The target is a bacterial nuclear transport factor 2 family protein.

Target sequence: MKKIITILFLANLSLSGFSQSIQNYKIKTTSNAEDRTMMLDILRANLYQEFEQELVFVVNHLKVGNNYAWFEGEAQRKDRQEIILPNYDYDCCHVEALFKKINGKWYLVKSGAFSTDVWWDGIWEDHEDAPRAIFN

Starting minibinder: SEEDRDRRYLMKIYFYILINEMFLAAEDGKSEEEIAAIGREFAVKMREKGLSEDQIAEVIQAAVEYLNSDSEEDPFDN

Predicted complex (target, then binder):
Amino acid sequence: MKKIITILFLANLSLSGFSQSIQNYKIKTTSNAEDRTMMLDILRANLYQEFEQELVFVVNHLKVGNNYAWFEGEAQRKDRQEIILPNYDYDCCHVEALFKKINGKWYLVKSGAFSTDVWWDGIWEDHEDAPRAIFN
Amino acid sequence: SEEDRDRRYLMKIYFYILINEMFLAAEDGKSEEEIAAIGREFAVKMREKGLSEDQIAEVIQAAVEYLNSDSEEDPFDN
């Protein structure tokens, strides 16, 4: 009994590792809409805290795997006006974010907006359980 | 009114900020009192933005309930 259970557990772990897929959420669909909207709403709220402007995104990249998601996009003001930046240390309009899903809920792990640096370079090294393919 | 819509929008904004901040604190091993302190910090910010004490309480209660539930519903999306 114990040996059979152990073998089944290891086999399930192996199959789970092989069956892990990357899903592309760039285009909104009925099946991804709830998760996609939740992630973008979280990101908008966090950017509102710093910039106090209501933003919408051009989604250039949003891939999901192993309960992680990587977002790359460009922000625009909902009212179509130019984004107001606090000073010259900001560069419009790219936004990047890493999300993690835990207990069925998405959370923002790390983000950067209007950065003059590629702040996310190597982020996968700090999150090794995130599939590298979500960043590609 | 436009002012009511603006206040409801701010409630939604602070709901999303609070659930994320409280979640990250819990994942970092913070105590219940430390997490409650995050709520009090953001209550000050919400008050500065013109939210009433009832609205602030609604946001904080919704955030705690969301984090303790299995539901993914957004109470401020309507």

All structures and binding effects here were predicted by a model, so treat them as plausible estimates and not as measurements.

## Mutant 1: position 17

With methionine in place of Ile17, predicted affinity decreased sharply, and the starting design remained the template. Both side chains lay against the target's Ala45 and Gln49 from helix 1, but the binder's Phe42 lost touch with Gln49. The compact, branched isoleucine may fit this spot better than a long, flexible chain.

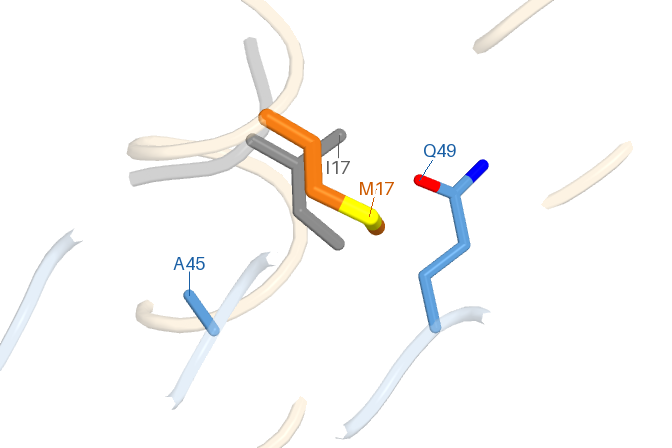
Methionine (orange) in place of Ile17 (gray), with the target's Ala45 and Gln49 in blue. Dashes in these pictures mark polar contacts in a single prediction; only those that persist from model to model count as bonds in the text.

## Mutant 2: position 70

Glutamine in place of Asp70 left predicted binding essentially unchanged and was not kept. This loop residue went from grazing the target's Lys105 to resting against it, and the binder's Tyr66 reached the target's Met38. The added contact brought no evident benefit.

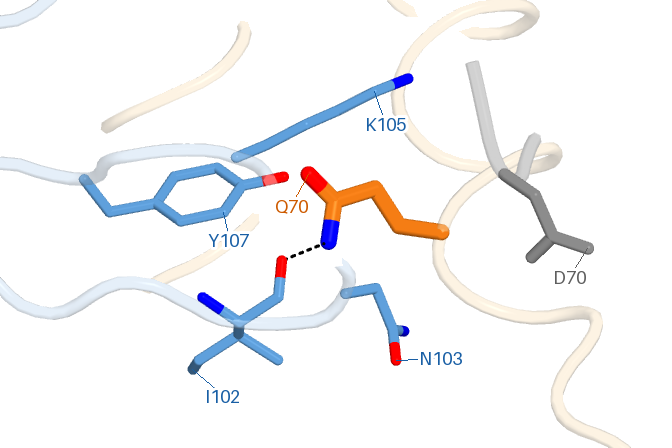
Glutamine in place of Asp70 near the target's Ile102, Asn103, Lys105 and Tyr107, with the old binder laid onto the new pose.

## Mutant 3: position 66

Glutamate in place of Tyr66, in helix 3, weakened the modelled interaction, so tyrosine stayed. Glutamate kept the backbone hydrogen bond to the target's Lys105 and exchanged packing against that lysine for a salt bridge. Meanwhile, the binder's Tyr16, Leu67 and Glu72 came away from the target's Ile42, Tyr107 and Gly104, respectively. A charge pair apparently could not make up for the lost packing.

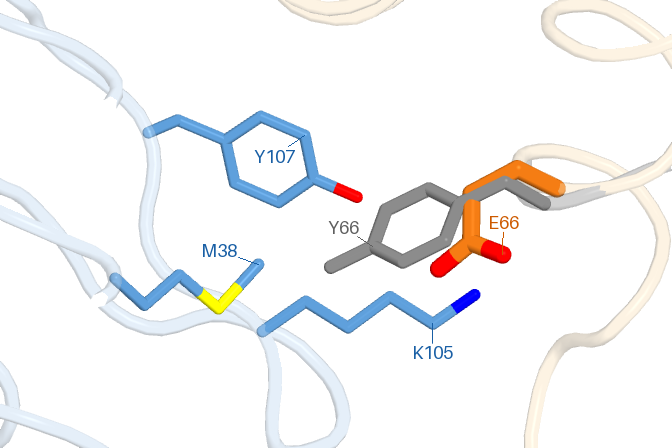
Glutamate in place of Tyr66, beside the target's Met38, Lys105 and Tyr107.

## Mutant 4: position 66

Glutamine in place of Tyr66 was also inferior to the template by the score and was dropped. It only brushed the target's Lys105, and the backbone hydrogen bond disappeared. The pose shifted: the target's Tyr107 gained contact with the binder's Asn20 but lost Leu67, while the binder's Phe42 left the target's Gln49. A flexible polar chain, charged or not, seems a poor substitute for tyrosine here.

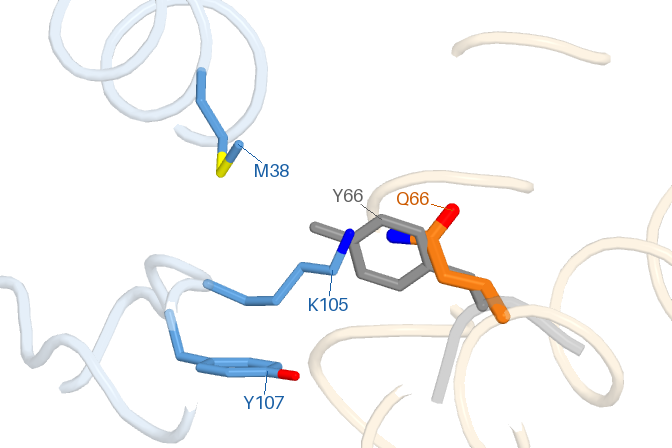
Glutamine in place of Tyr66, with the target's Met38, Lys105 and Tyr107.

## Mutant 5: position 16

Asparagine in place of Tyr16 improved predicted binding, and this mutant became the template. The helix 1 tyrosine had covered the target's Met38, Asp41, Ile42 and Ala45 and hydrogen-bonded to Asp41. Asparagine touched only Asp41 and Ile42, but the binder's Asn20 now reached the target's Ile42, and its Glu72 reached the target's Met38. Removing the bulky ring probably let other residues settle against the target helix.

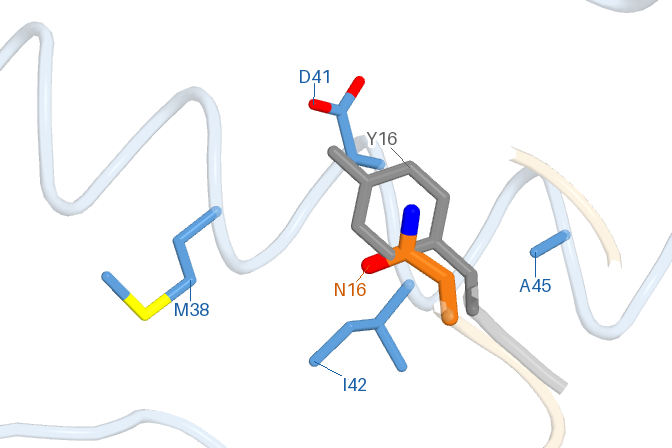
Asparagine in place of Tyr16, facing the target's Met38, Asp41, Ile42 and Ala45.

## Mutant 6: position 10

Lysine in place of Leu10 made the modelled interaction much weaker and was discarded. Leucine, in helix 1, had leaned on the target's Tyr48, which lysine hardly reached. The binder's Phe42 also parted from the target's Gln49. The aromatic ring of Tyr48 likely prefers a compact hydrophobic partner to a charged chain that favors water.

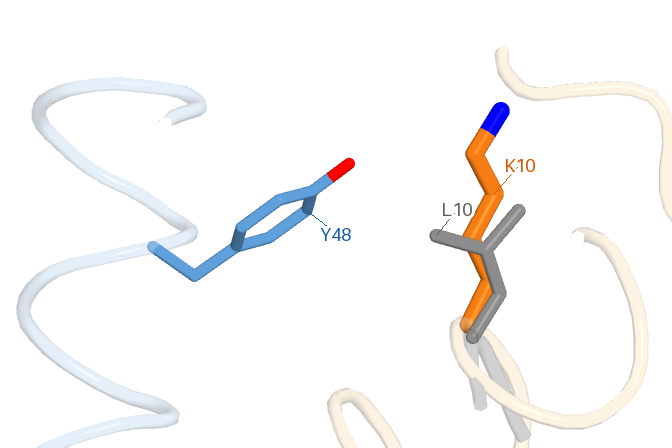
Lysine in place of Leu10, next to the target's Tyr48.

## Mutant 7: positions 12 and 71

Tyrosine in place of Lys12, together with threonine in place of Ser71, reduced predicted binding, and neither was retained. In helix 1, a salt bridge to the target's Asp41 gave way to a hydrogen bond and packing. In the loop, position 71 lost its backbone hydrogen bond to the target's Lys105, and the pose moved. Either mutation could have been responsible.

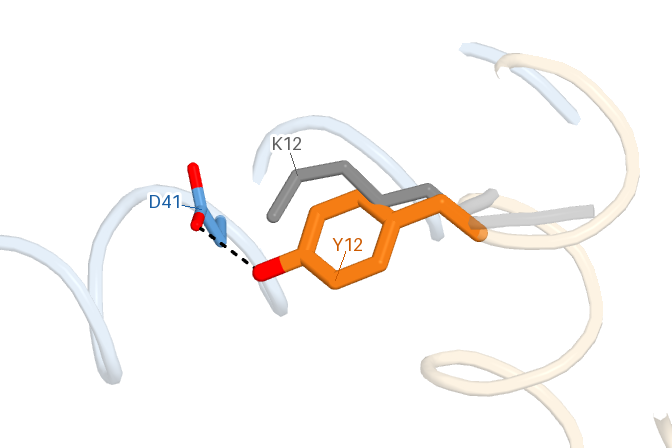
Tyrosine in place of Lys12, with the target's Asp41.

## Mutant 8: position 72

With aspartate in place of Glu72, predicted affinity stayed about level, and the template stood. The shorter loop residue still touched the target's Met38 and was no longer close to its Asp35. It still held a negative charge near the target's Glu34, however, so some repulsion presumably persisted.

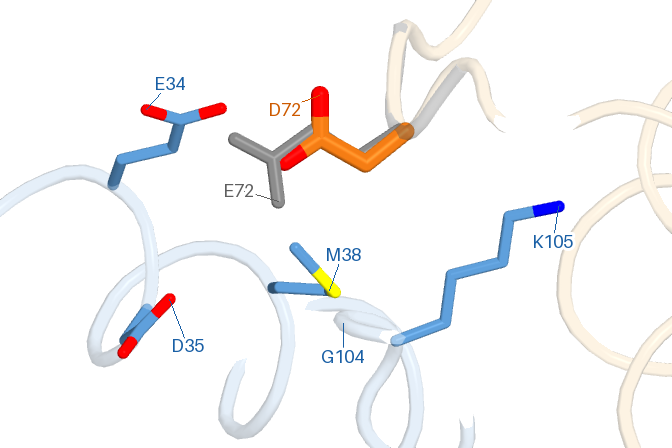
Aspartate in place of Glu72, near the target's Glu34, Asp35 and Met38.

## Mutant 9: position 66

Phenylalanine in place of Tyr66 decreased predicted affinity and was set aside. The ring still lay against the target's Lys105, but the backbone hydrogen bond was gone, as was the contact between the binder's Phe42 and the target's Gln49. The tyrosine hydroxyl may help position this segment, although the contacts do not show how.

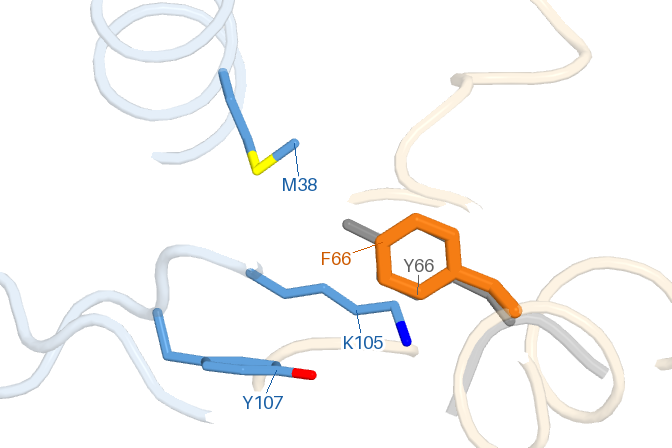
Phenylalanine in place of Tyr66, alongside the target's Met38, Lys105 and Tyr107.

## Mutant 10: position 72

Threonine in place of Glu72 was far superior by the score and joined Asn16 in the template. It preserved the contact with the target's Met38, removed a negative charge from beside the target's Glu34 and Asp35, and hydrogen-bonded to Glu34. Turning repulsion into a hydrogen bond is the likely explanation, and it fits the lack of gain from aspartate, which kept the charge.

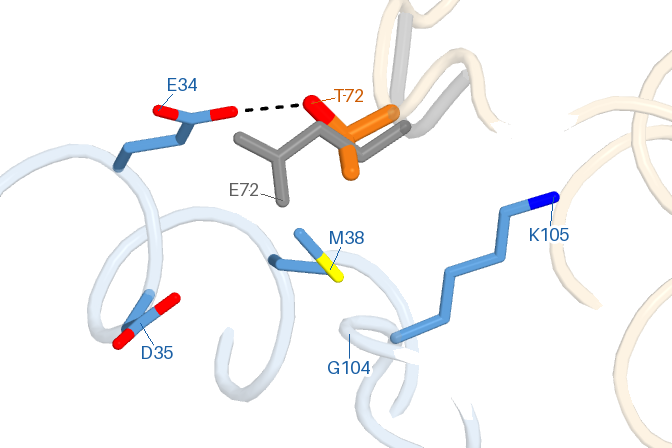
Threonine in place of Glu72, near the target's Glu34, Asp35 and Met38.

## Mutant 11: positions 13 and 21

This mutant carried tryptophan in place of Ile13 and threonine in place of Glu21, both in helix 1. Predicted binding was greatly reduced, so the pair was dropped. Tryptophan kept isoleucine's contacts with the target's Ala45 and Tyr48 and added Arg44, but the binder's Tyr9 lost the target's Glu54. Threonine gave up a faint contact with the target's Gln49. The large indole may have crowded the interface, though its effect was not isolated.

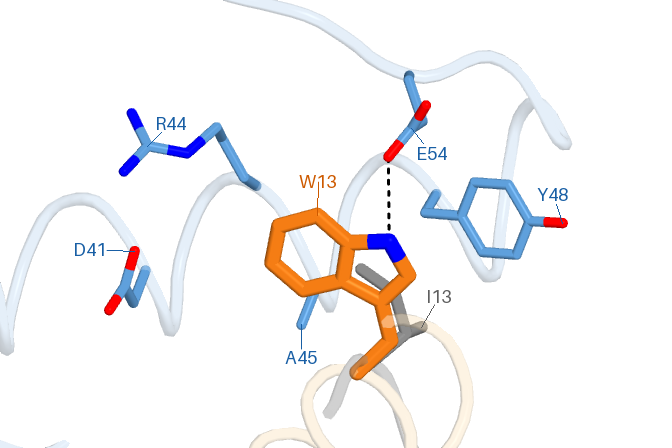
Tryptophan in place of Ile13, among the target's Asp41, Arg44, Ala45, Tyr48 and Glu54.

## Mutant 12: position 23

Histidine in place of Phe23 made no real difference to the modelled interaction and was not adopted. From helix 1, either ring sat against the target's Ile102 and Tyr107, which suggests that this patch tolerates a smaller, more polar partner.

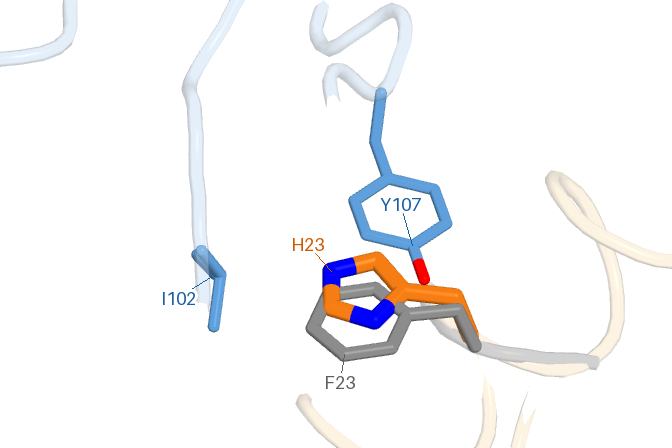
Histidine in place of Phe23, with the target's Ile102 and Tyr107.

## Mutant 13: positions 6 and 42

With arginine in place of Asp6 and lysine in place of Phe42, predicted affinity increased, and both entered the template. Position 6, in helix 1, had no lasting target contact before or after. In helix 2, lysine hydrogen-bonded to the target's Gln49, which phenylalanine had simply rested against.

The pose shifted, and the binder's Glu21 also bonded to Gln49. The binder's Arg5 formed a salt bridge with the target's Glu54, though it came near the like-charged Lys78 of the target. Polar partners may suit the Gln49 amide, but neither mutation can be credited alone.

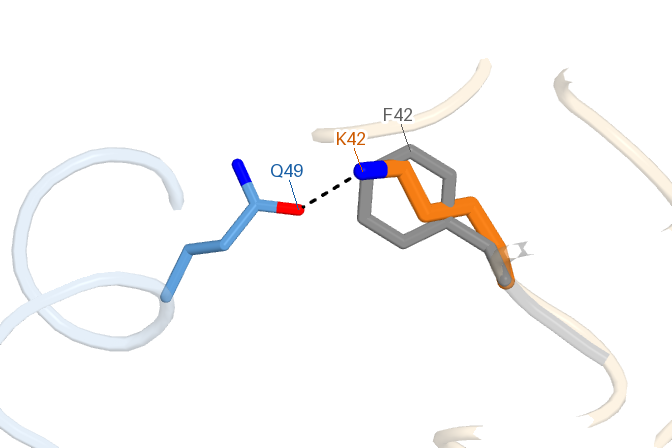
Lysine in place of Phe42 by the target's Gln49, with the old binder laid onto the new pose.

## Mutant 14: position 9

Asparagine in place of Tyr9, in helix 1, roughly tied with the template by the score and was not kept. Packing against the target's Tyr48 and Glu54 was exchanged for a hydrogen bond to Glu54. That glutamate also gained contact with the binder's Ile13 but lost its salt bridge to Arg5. The gains and losses may have cancelled.

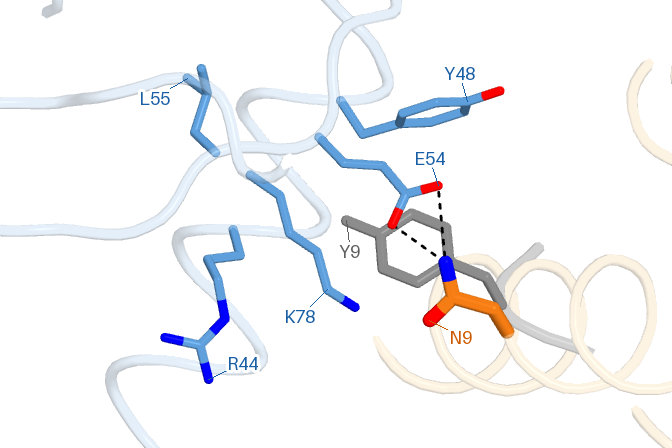
Asparagine in place of Tyr9, near the target's Tyr48, Glu54 and Lys78.

## Mutant 15: position 23

Methionine in place of Phe23 left predicted binding about the same, so phenylalanine stayed. Methionine covered the same target residues, Ile102 and Tyr107. Elsewhere, the binder's Glu27 met Ile102, while its Lys49 slipped off the target's Tyr48. An aromatic ring appears unnecessary at position 23.

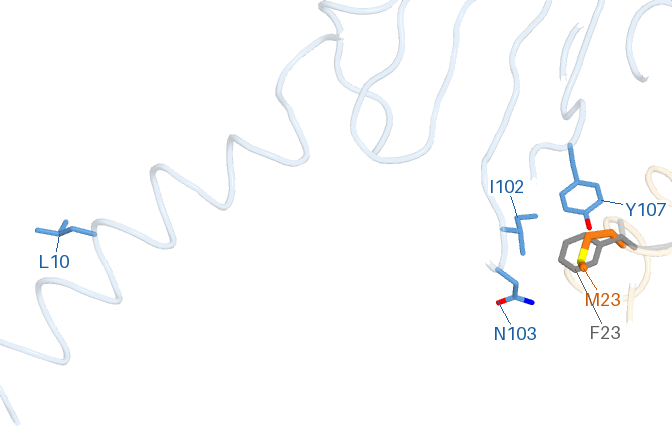
Methionine in place of Phe23, near the target's Leu10, Ile102, Asn103 and Tyr107.

## Mutant 16: position 36

Lysine in place of Ala36 had no appreciable effect on predicted affinity and was not carried forward. Neither residue made steady contact with the target from this helix 2 position, which probably explains the indifference.

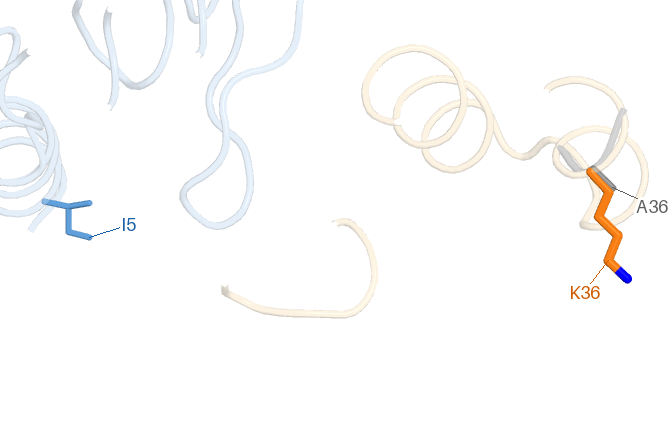
Lysine in place of Ala36, with the target's Ile5.

## The best design and what the target favors

Mutant 13 was the best overall, far superior to the start by the score. It carried arginine in place of Asp6, asparagine in place of Tyr16, lysine in place of Phe42 and threonine in place of Glu72, and its interface was predicted with confidence.

Final sequence: SEEDRRRRYLMKIYFNILINEMFLAAEDGKSEEEIAAIGREKAVKMREKGLSEDQIAEVIQAAVEYLNSDSTEDPFDN

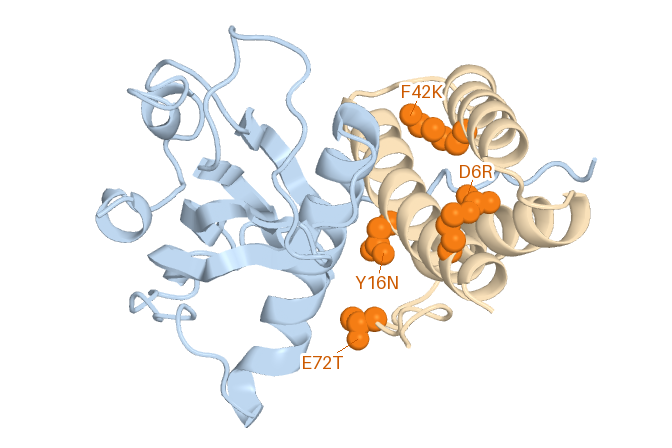
The final complex, with the target in pale blue, the binder in pale orange and the side chains that differ from the start as orange spheres.

The predictions favor a binder whose helix 1 presents compact hydrophobic side chains, Leu10, Ile13 and Ile17, to the target's Ala45, Tyr48 and Gln49. They prefer asparagine to bulky tyrosine at position 16, with nearby Asn20 bonding to the backbone of the target's Leu108. At position 66, against the target's Lys105, tyrosine outranked every replacement tried.

Around this core, they favor a neutral hydrogen-bonding residue at position 72, facing the target's Glu34. Lys12 opposite the target's Asp41, and Glu21 and Lys42 around its Gln49, also look useful, though that evidence came from paired mutations. Positions 9, 23, 36 and 70 tolerated the changes tried.

The predictions argue against lysine at position 10, methionine at 17, an acidic residue at 72 and, less certainly, a very large ring at 13. They also caution against judging a mutation by one added contact without checking what its neighbors lose.